Designing a minibinder against an ImmA/IrrE family metallo-endopeptidase

The surface this binder covers, on an ImmA/IrrE family metallo-endopeptidase from Helcococcus, is a patch of strands rich in aromatic side chains, bordered by loops and the end of a helix. The binder, 67 residues long, lays its second and third helices across it. Every structure and outcome here comes from computation, not from measurement.

Target sequence: MKWIDEILVGLVESVSNNVYEILNELNIYYFAVDPDNSVLKGNLAVYNRIGGFECIYYSNDIVNKEYVLAHEIGHAVLHTEESEIFYNPLLNKSKMEREADYFATKLLYNDYKIEDGIETTQQLANKLGIKEDFIKFIIEK

Starting binder: MTEEERVEIQRLESLAVLRVLVVYFKREGDENMYRAAKKATELLEPGNPDINKELITVADVIAEQVQ

In silico complex, binder last:
């Protein structure tokens, strides 16, 4: 996803690859909530935009908090209200999620060096705490 | 009471709470929550009916962050 790679380079060069530094720079606030809180809409986390107020609600029981926050930052950066009018709702929801997962995986793990003893994509996914399907984003450069 | 009147009462109540929370989180040194409470106050003060209900929900979530 070349266009996402260009955005990621710009973001890391101008801010950092630390999710908390990025959230601070973008004025995106983040709140831990109970897993059953209605603001989550049944998800682990939600990026929310209310006029000039931008925030992430995330479930207080998540395991990989940095990845979850990075995924929602992906929505904030890639999937603005203006850009969303170009997405077909029936086809594009899974595409938007895959783009956010690509963004999060590359933001956090682009410079990760695969260690000796890690021989499978599942082993690497377990090490990084991400889905096996996303490992291709960091080994296929 | 109309829905609009109920939301206006809630807006004023949320503003009173948020103004206290801005001070609270500043004293706690919680920069994320301080900035969130401050921004929510700024957006809720004009009384924009298009966003008031959702900002009231934000105010409730911010208040729940108090330990």
């Amino acid at each position: 996803m070349k266009w996402i790679d260009e955005i990621l380079v710009g973001l890391v060069e101008s801010v950092s690859n630390n999710v908390y530094e990025i959230l601070n720079e973008l004025n995106i606030y983040y709140f831990a909530v109970d897993p059953d809180n209605s603001v989550l809409k049944g998800n682990l986390a939600v990026y929310n935009r209310i006029g000039g107020f931008e925030c992430i609600y995330y479930s207080n029981d998540i395991v990989n908090k940095e990845y979850v926050l990075a995924h929602e930052i992906g929505h904030a950066v890639l999937h603005t209200e203006e850009s969303e009018i170009f997405y077909n709702p029936l086809l594009n929801k899974s595409k938007m999620e895959r783009e956010a997962d690509y963004f999060a995986t590359k933001l956090l793990y682009n410079d990760y060096k695969i260690e000796d003893g890690i021989e499978t994509t599942q082993q690497l996914a377990n090490k990084l705490g991400i889905k096996e399907d996303f490992i291709k984003f960091i080994i296929e450069k | 009471m109309t829905e609009e009147e109920r939301v206006e009462i809630q807006r004023l109540e949320s503003l009173a709470v948020l103004r206290v929370l801005v001070v609270y989180f500043k004293r706690e040194g919680d920069e994320n929550m301080y900035r969130a409470a401050k921004k929510a106050t700024e957006l809720l003060e004009p009384g924009n009916p298009d966003i008031n209900k959702e900002l009231i929900t934000v105010a409730d979530v911010i208040a729940e962050q108090v330990q």

At the outset, the binder's second helix runs past target N24, N27, Y29, Y30, F31 and F53, while its third lies along target I50, F53, F31 and Y57. Each trial alters the working design, meaning the best one so far, and is compared with it.

1. Swapping N to H at position 32 is computed to be strongly unfavorable. Binder N32, in the second helix, rests against target Y30 and hydrogen bonds to its backbone. With histidine, the model cannot place the binder reliably. The ring may be unable to reproduce the small amide's bonding geometry, so asparagine stays.

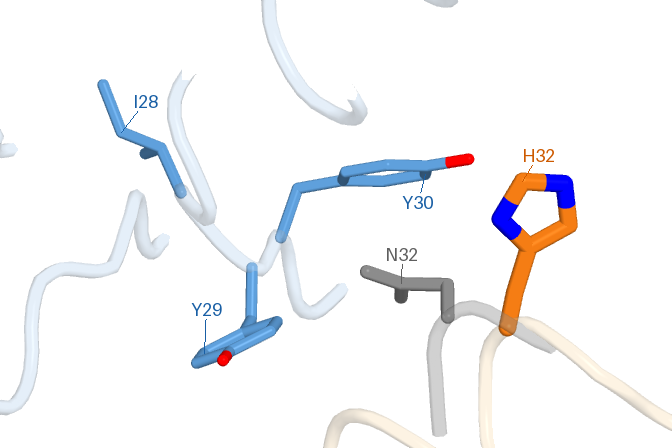
N to H at position 32, overlaid on the earlier pose near target I28, Y29 and Y30, with the old side chain gray, the new one orange and target residues blue. The close-ups each come from a single predicted structure, whose polar contacts are dashed; some don't hold up in repeat predictions, and the text doesn't count them.

2. Two swaps in the second helix, K to R at position 39 and A to L at position 40, together score above the working design. Arginine keeps lysine's contacts with target Y29 and F53 and adds a hydrogen bond to the backbone of target G52. Leucine meets F53 as alanine did, with more nonpolar surface. Elsewhere, binder V58 gains target F31, binder N52 gains target I50, and binder L43 loses target G52. Either swap could be responsible for the improvement, and both are carried forward.

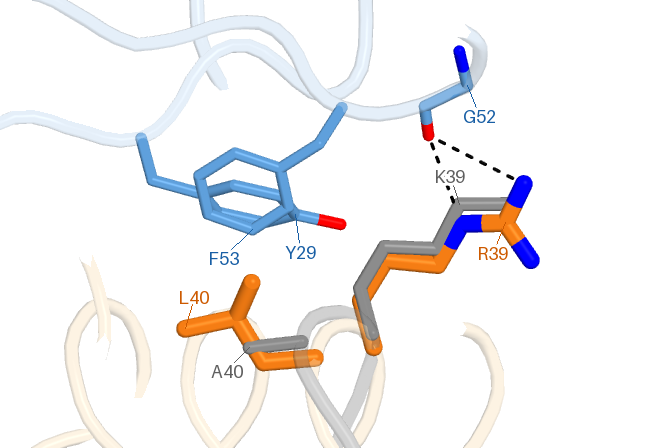
K to R at position 39 and A to L at position 40, with target Y29, G52 and F53.

3. A to E at position 36 is predicted to destabilize the complex severely. Binder A36 tucks against target Y29 and F31, and with glutamate no dependable pose emerges. A longer, charged side chain probably fits badly against these rings.

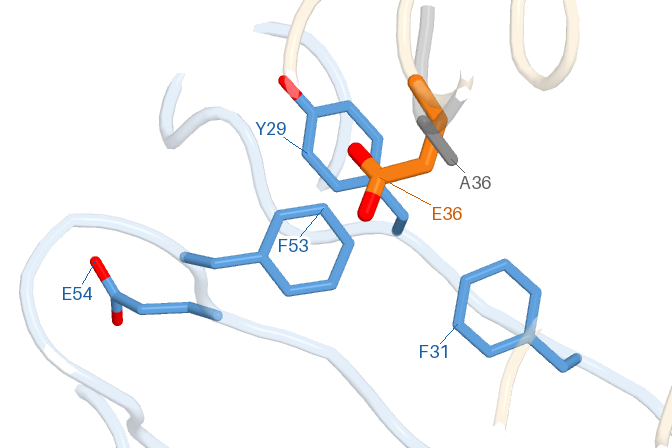
A to E at position 36, overlaid on the earlier pose beside target Y29, F31, F53 and E54.

4. Combining L to F at position 40 with L to G at position 55 scores far below the working design. Both binder leucines contact target F53, and L55, in the third helix, also meets target I50. The variant's placement is uncertain. Phenylalanine might crowd the site, while glycine removes a side chain and tends to loosen helices, but their effects cannot be separated.

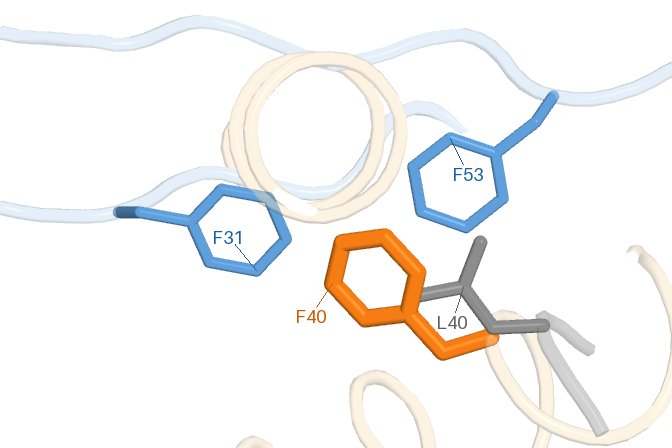
L to F at position 40, overlaid on the earlier pose with target F31 and F53.

5. R to K at position 35 is predicted to be deleterious. Like arginine, lysine lies against target Y29 and hydrogen bonds to target N24 and N27, including the N24 backbone. The contacts therefore don't explain the decline, though arginine's flat, broad tip may suit the aromatic ring better.

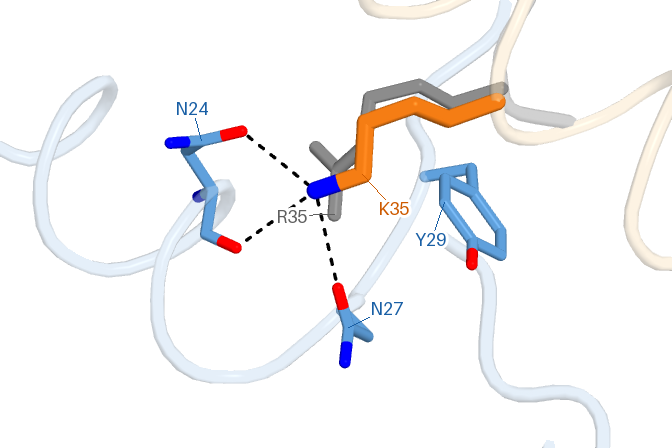
R to K at position 35, with target N24, N27 and Y29.

6. E to Q at position 64 is computed to be favorable. Either residue, near the end of the third helix, only grazes target N37. Meanwhile, binder I51 takes over from binder N52 in touching target I50. These changes offer no clear explanation, although shedding a negative charge could help near a target rich in acidic residues. Q64 joins the working design.

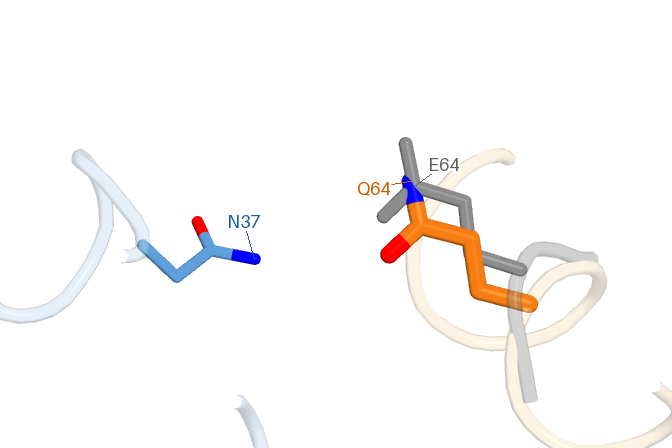
E to Q at position 64, with target N37.

7. Pairing L to M at position 40 with I to L at position 62 scores below the working design. The new side chains keep the old partners, target F53 and F31 respectively, but binder I51 loses target I50 and binder V58 loses F31. Side-chain shape seems to matter to the surrounding packing, though neither swap can be singled out.

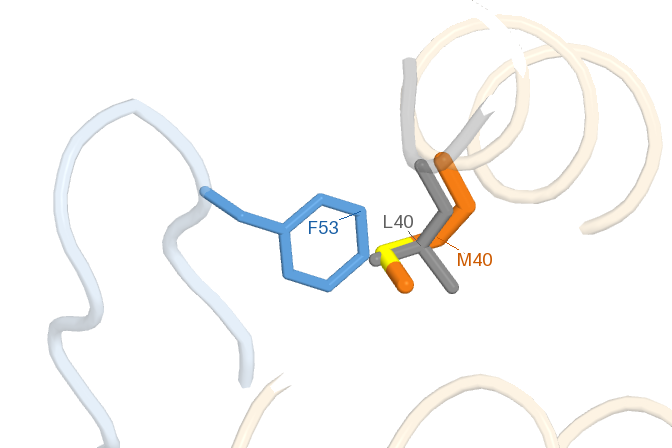
L to M at position 40, with target F53.

8. L to S at position 43 is predicted to be highly deleterious. Binder L43, late in the second helix, leans on target F53. Serine makes no lasting contact, and the binder adopts another pose. A small polar group apparently cannot replace leucine's cover of the ring.

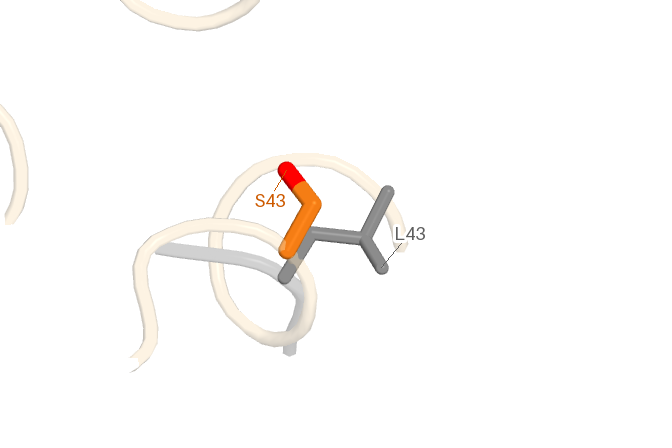
L to S at position 43, with the designs superimposed and no target residue near enough to draw.

9. With N to A at position 32, the design scores far below the working one. Alanine only brushes target Y29, giving up both the packing and the backbone hydrogen bond at target Y30. Since histidine also fares badly, the position probably needs more than a side chain small enough to fit.

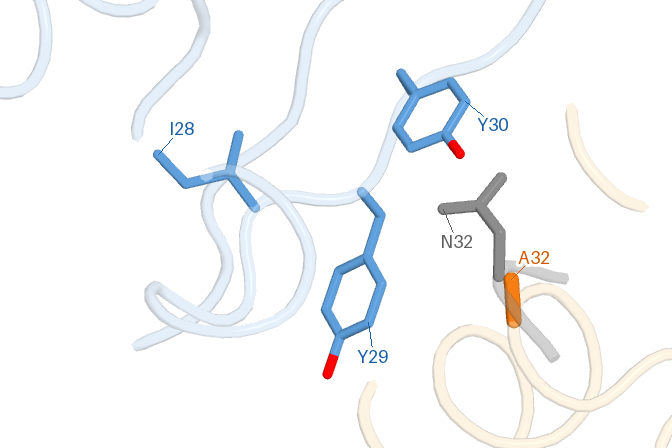
N to A at position 32, with target I28, Y29 and Y30.

10. V to H at position 58 is computed to be unfavorable. Binder V58, in the third helix, touches target F31 and F53. Histidine keeps F53 but trades F31 for target Y57, to which it hydrogen bonds. Binder I51 and L55 both lose target I50, while binder A36 gains target F53 and L55 gains target G51. The new bond apparently does not make up for the disturbed nonpolar packing.

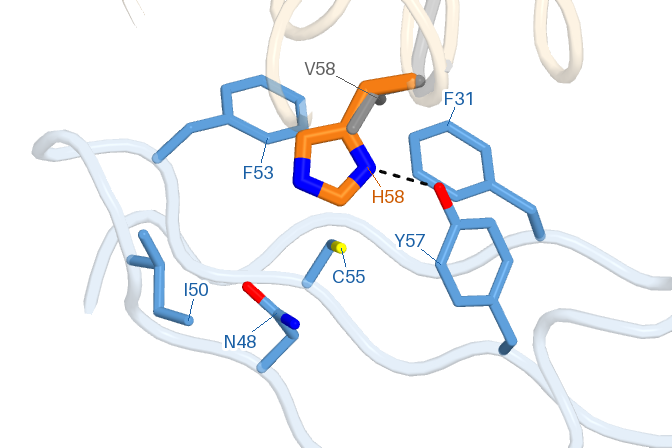
V to H at position 58, with target F31, I50, F53 and Y57 among the residues drawn.

11. N to M at position 32, together with I to M at position 62, is predicted to destabilize the complex. Binder M32 lies against target Y29 and Y30 but lacks the backbone hydrogen bond, while binder M62 still meets target F31. The missing bond is a plausible cause, though position 62 may contribute. The setback is smaller than with histidine or alanine at 32, perhaps because methionine preserves the packing.

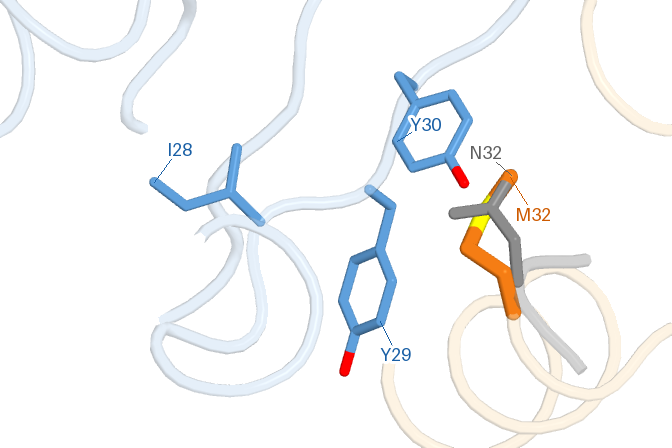
N to M at position 32, with target I28, Y29 and Y30.

12. M to W at position 33 plus Q to L at position 65 scores below the working design. Tryptophan keeps methionine's contact with target F31. At the binder's far end, leucine exchanges a hydrogen bond to the backbone of target A32 for packing against target F31, V33 and Y57. Binder A36 gains target F53, but binder I51 loses target I50 and binder V58 loses F31. Crowding around F31 or the lost bond could be to blame.

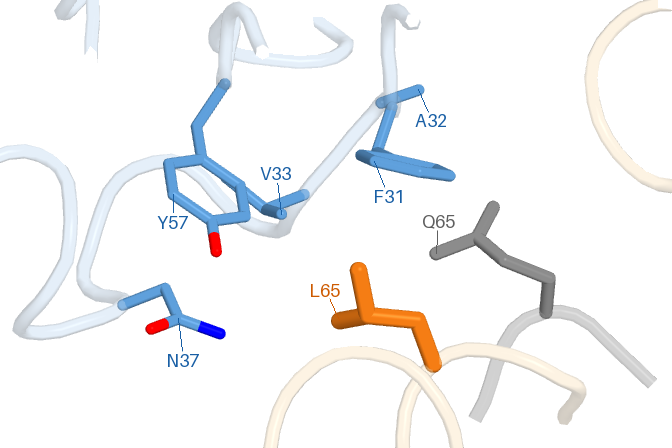
Q to L at position 65, with target F31, A32, V33, N37 and Y57.

13. E to Q at position 54 is predicted to be neutral. Both residues, early in the third helix, rest against target I50, suggesting that this contact depends little on charge. The working design keeps E54.

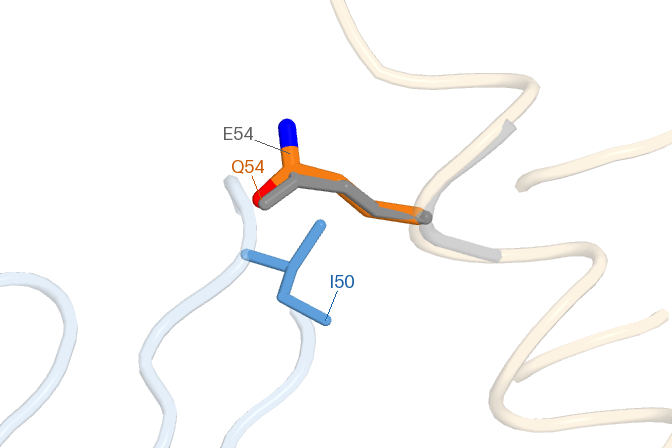
E to Q at position 54, with target I50.

14. N to Y at position 32 alongside M to Q at position 33 is computed to be very unfavorable. Tyrosine contacts target N24, Y29 and Y30, and hydrogen bonds to the backbone of target I28 instead of Y30. Glutamine only skims target Y30 and F31. Binder A36 shifts from target F31 to F53, and binder R39 loses target Y29 and its bond to target G52. The second helix appears less well seated, which either swap might cause.

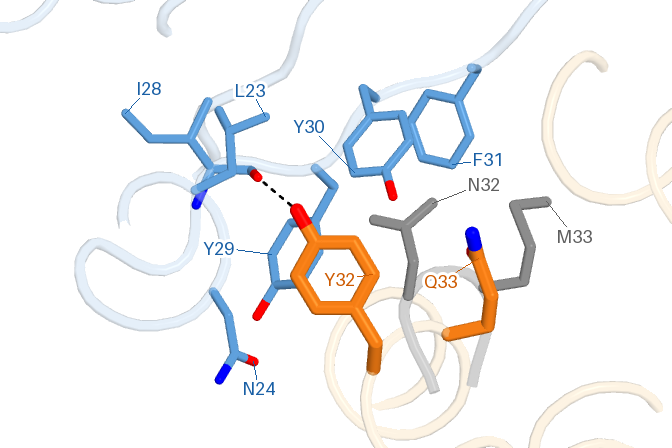
N to Y at position 32 and M to Q at position 33, with target L23, N24, I28, Y29, Y30 and F31.

15. Q to N at position 64 scores level with the working design. The shorter amide loses the faint touch on target N37, so that contact probably matters little. Both uncharged residues doing similarly fits the idea that losing glutamate's charge is what helps here. Q64 stays.

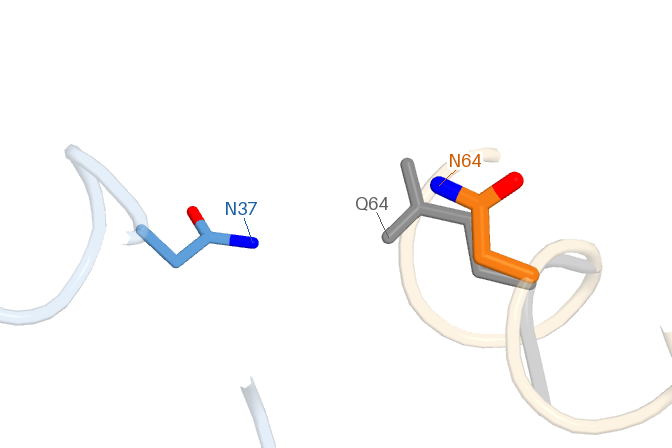
Q to N at position 64, with target N37.

16. L to K at position 55 is predicted to destabilize the complex greatly. Leucine bridges target I50 and F53. With lysine the binder sits differently, and the new side chain meets target R49 and forms a salt bridge with target E54. That pairing seems a poor substitute for the original nonpolar fit.

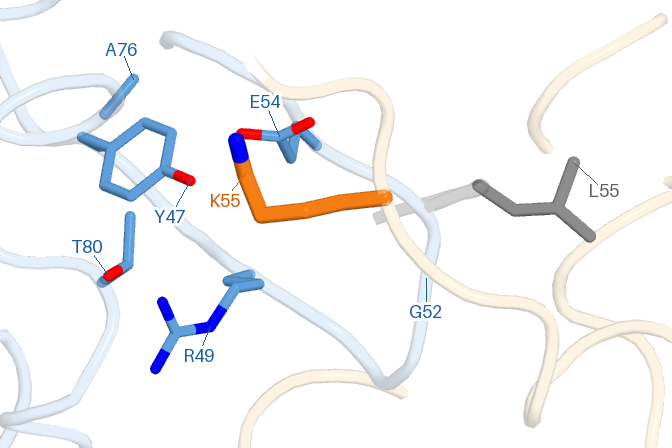
L to K at position 55, with the designs superimposed and target Y47, R49, G52, E54, A76 and T80 drawn.

17. L to N at position 40 scores far below the working design. Leucine's contact with target F53 gives way to a model with no trustworthy pose. Asparagine is close to leucine in size, so its polarity, or its lower helix propensity, is the likelier problem.

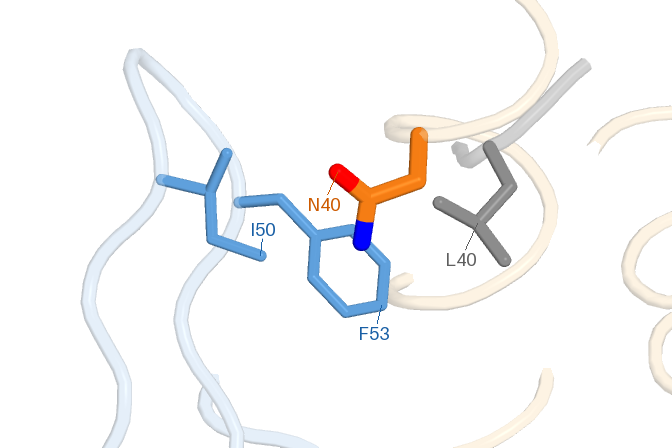
L to N at position 40, overlaid on the earlier pose with target I50 and F53.

The best design overall is the one from trial 6, carrying R39, L40 and Q64. It scores far above the start, and its interface is predicted with confidence.

Final binder: MTEEERVEIQRLESLAVLRVLVVYFKREGDENMYRAAKRLTELLEPGNPDINKELITVADVIAQQVQ

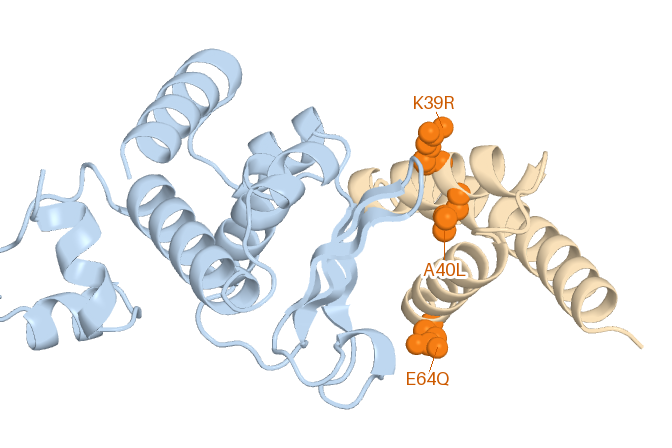
The final complex, with the target pale blue, the binder pale orange and side chains that differ from the start as orange spheres.

For this target, the predictions favor a nonpolar center over its Y29, F31, I50 and F53. On the binder, that means a small alanine at 36, leucines at 40, 43 and 55, and valine at 58. Binder M33 and I62 complete the cover of F31, though they are only tested in paired swaps.

Around that center, the predictions favor polar side chains that reach the target's backbone: asparagine at 32 for target Y30 and arginine at 35 for target N24. Binder R39 and Q65 do the same for target G52 and A32, with their individual contributions unresolved. An uncharged amide is preferred to glutamate at 64, and position 54 accepts either glutamate or glutamine.

The changes to avoid are replacing binder N32, shortening binder R35 to lysine, and putting charged or polar groups into the center, even when they offer a new hydrogen bond or salt bridge.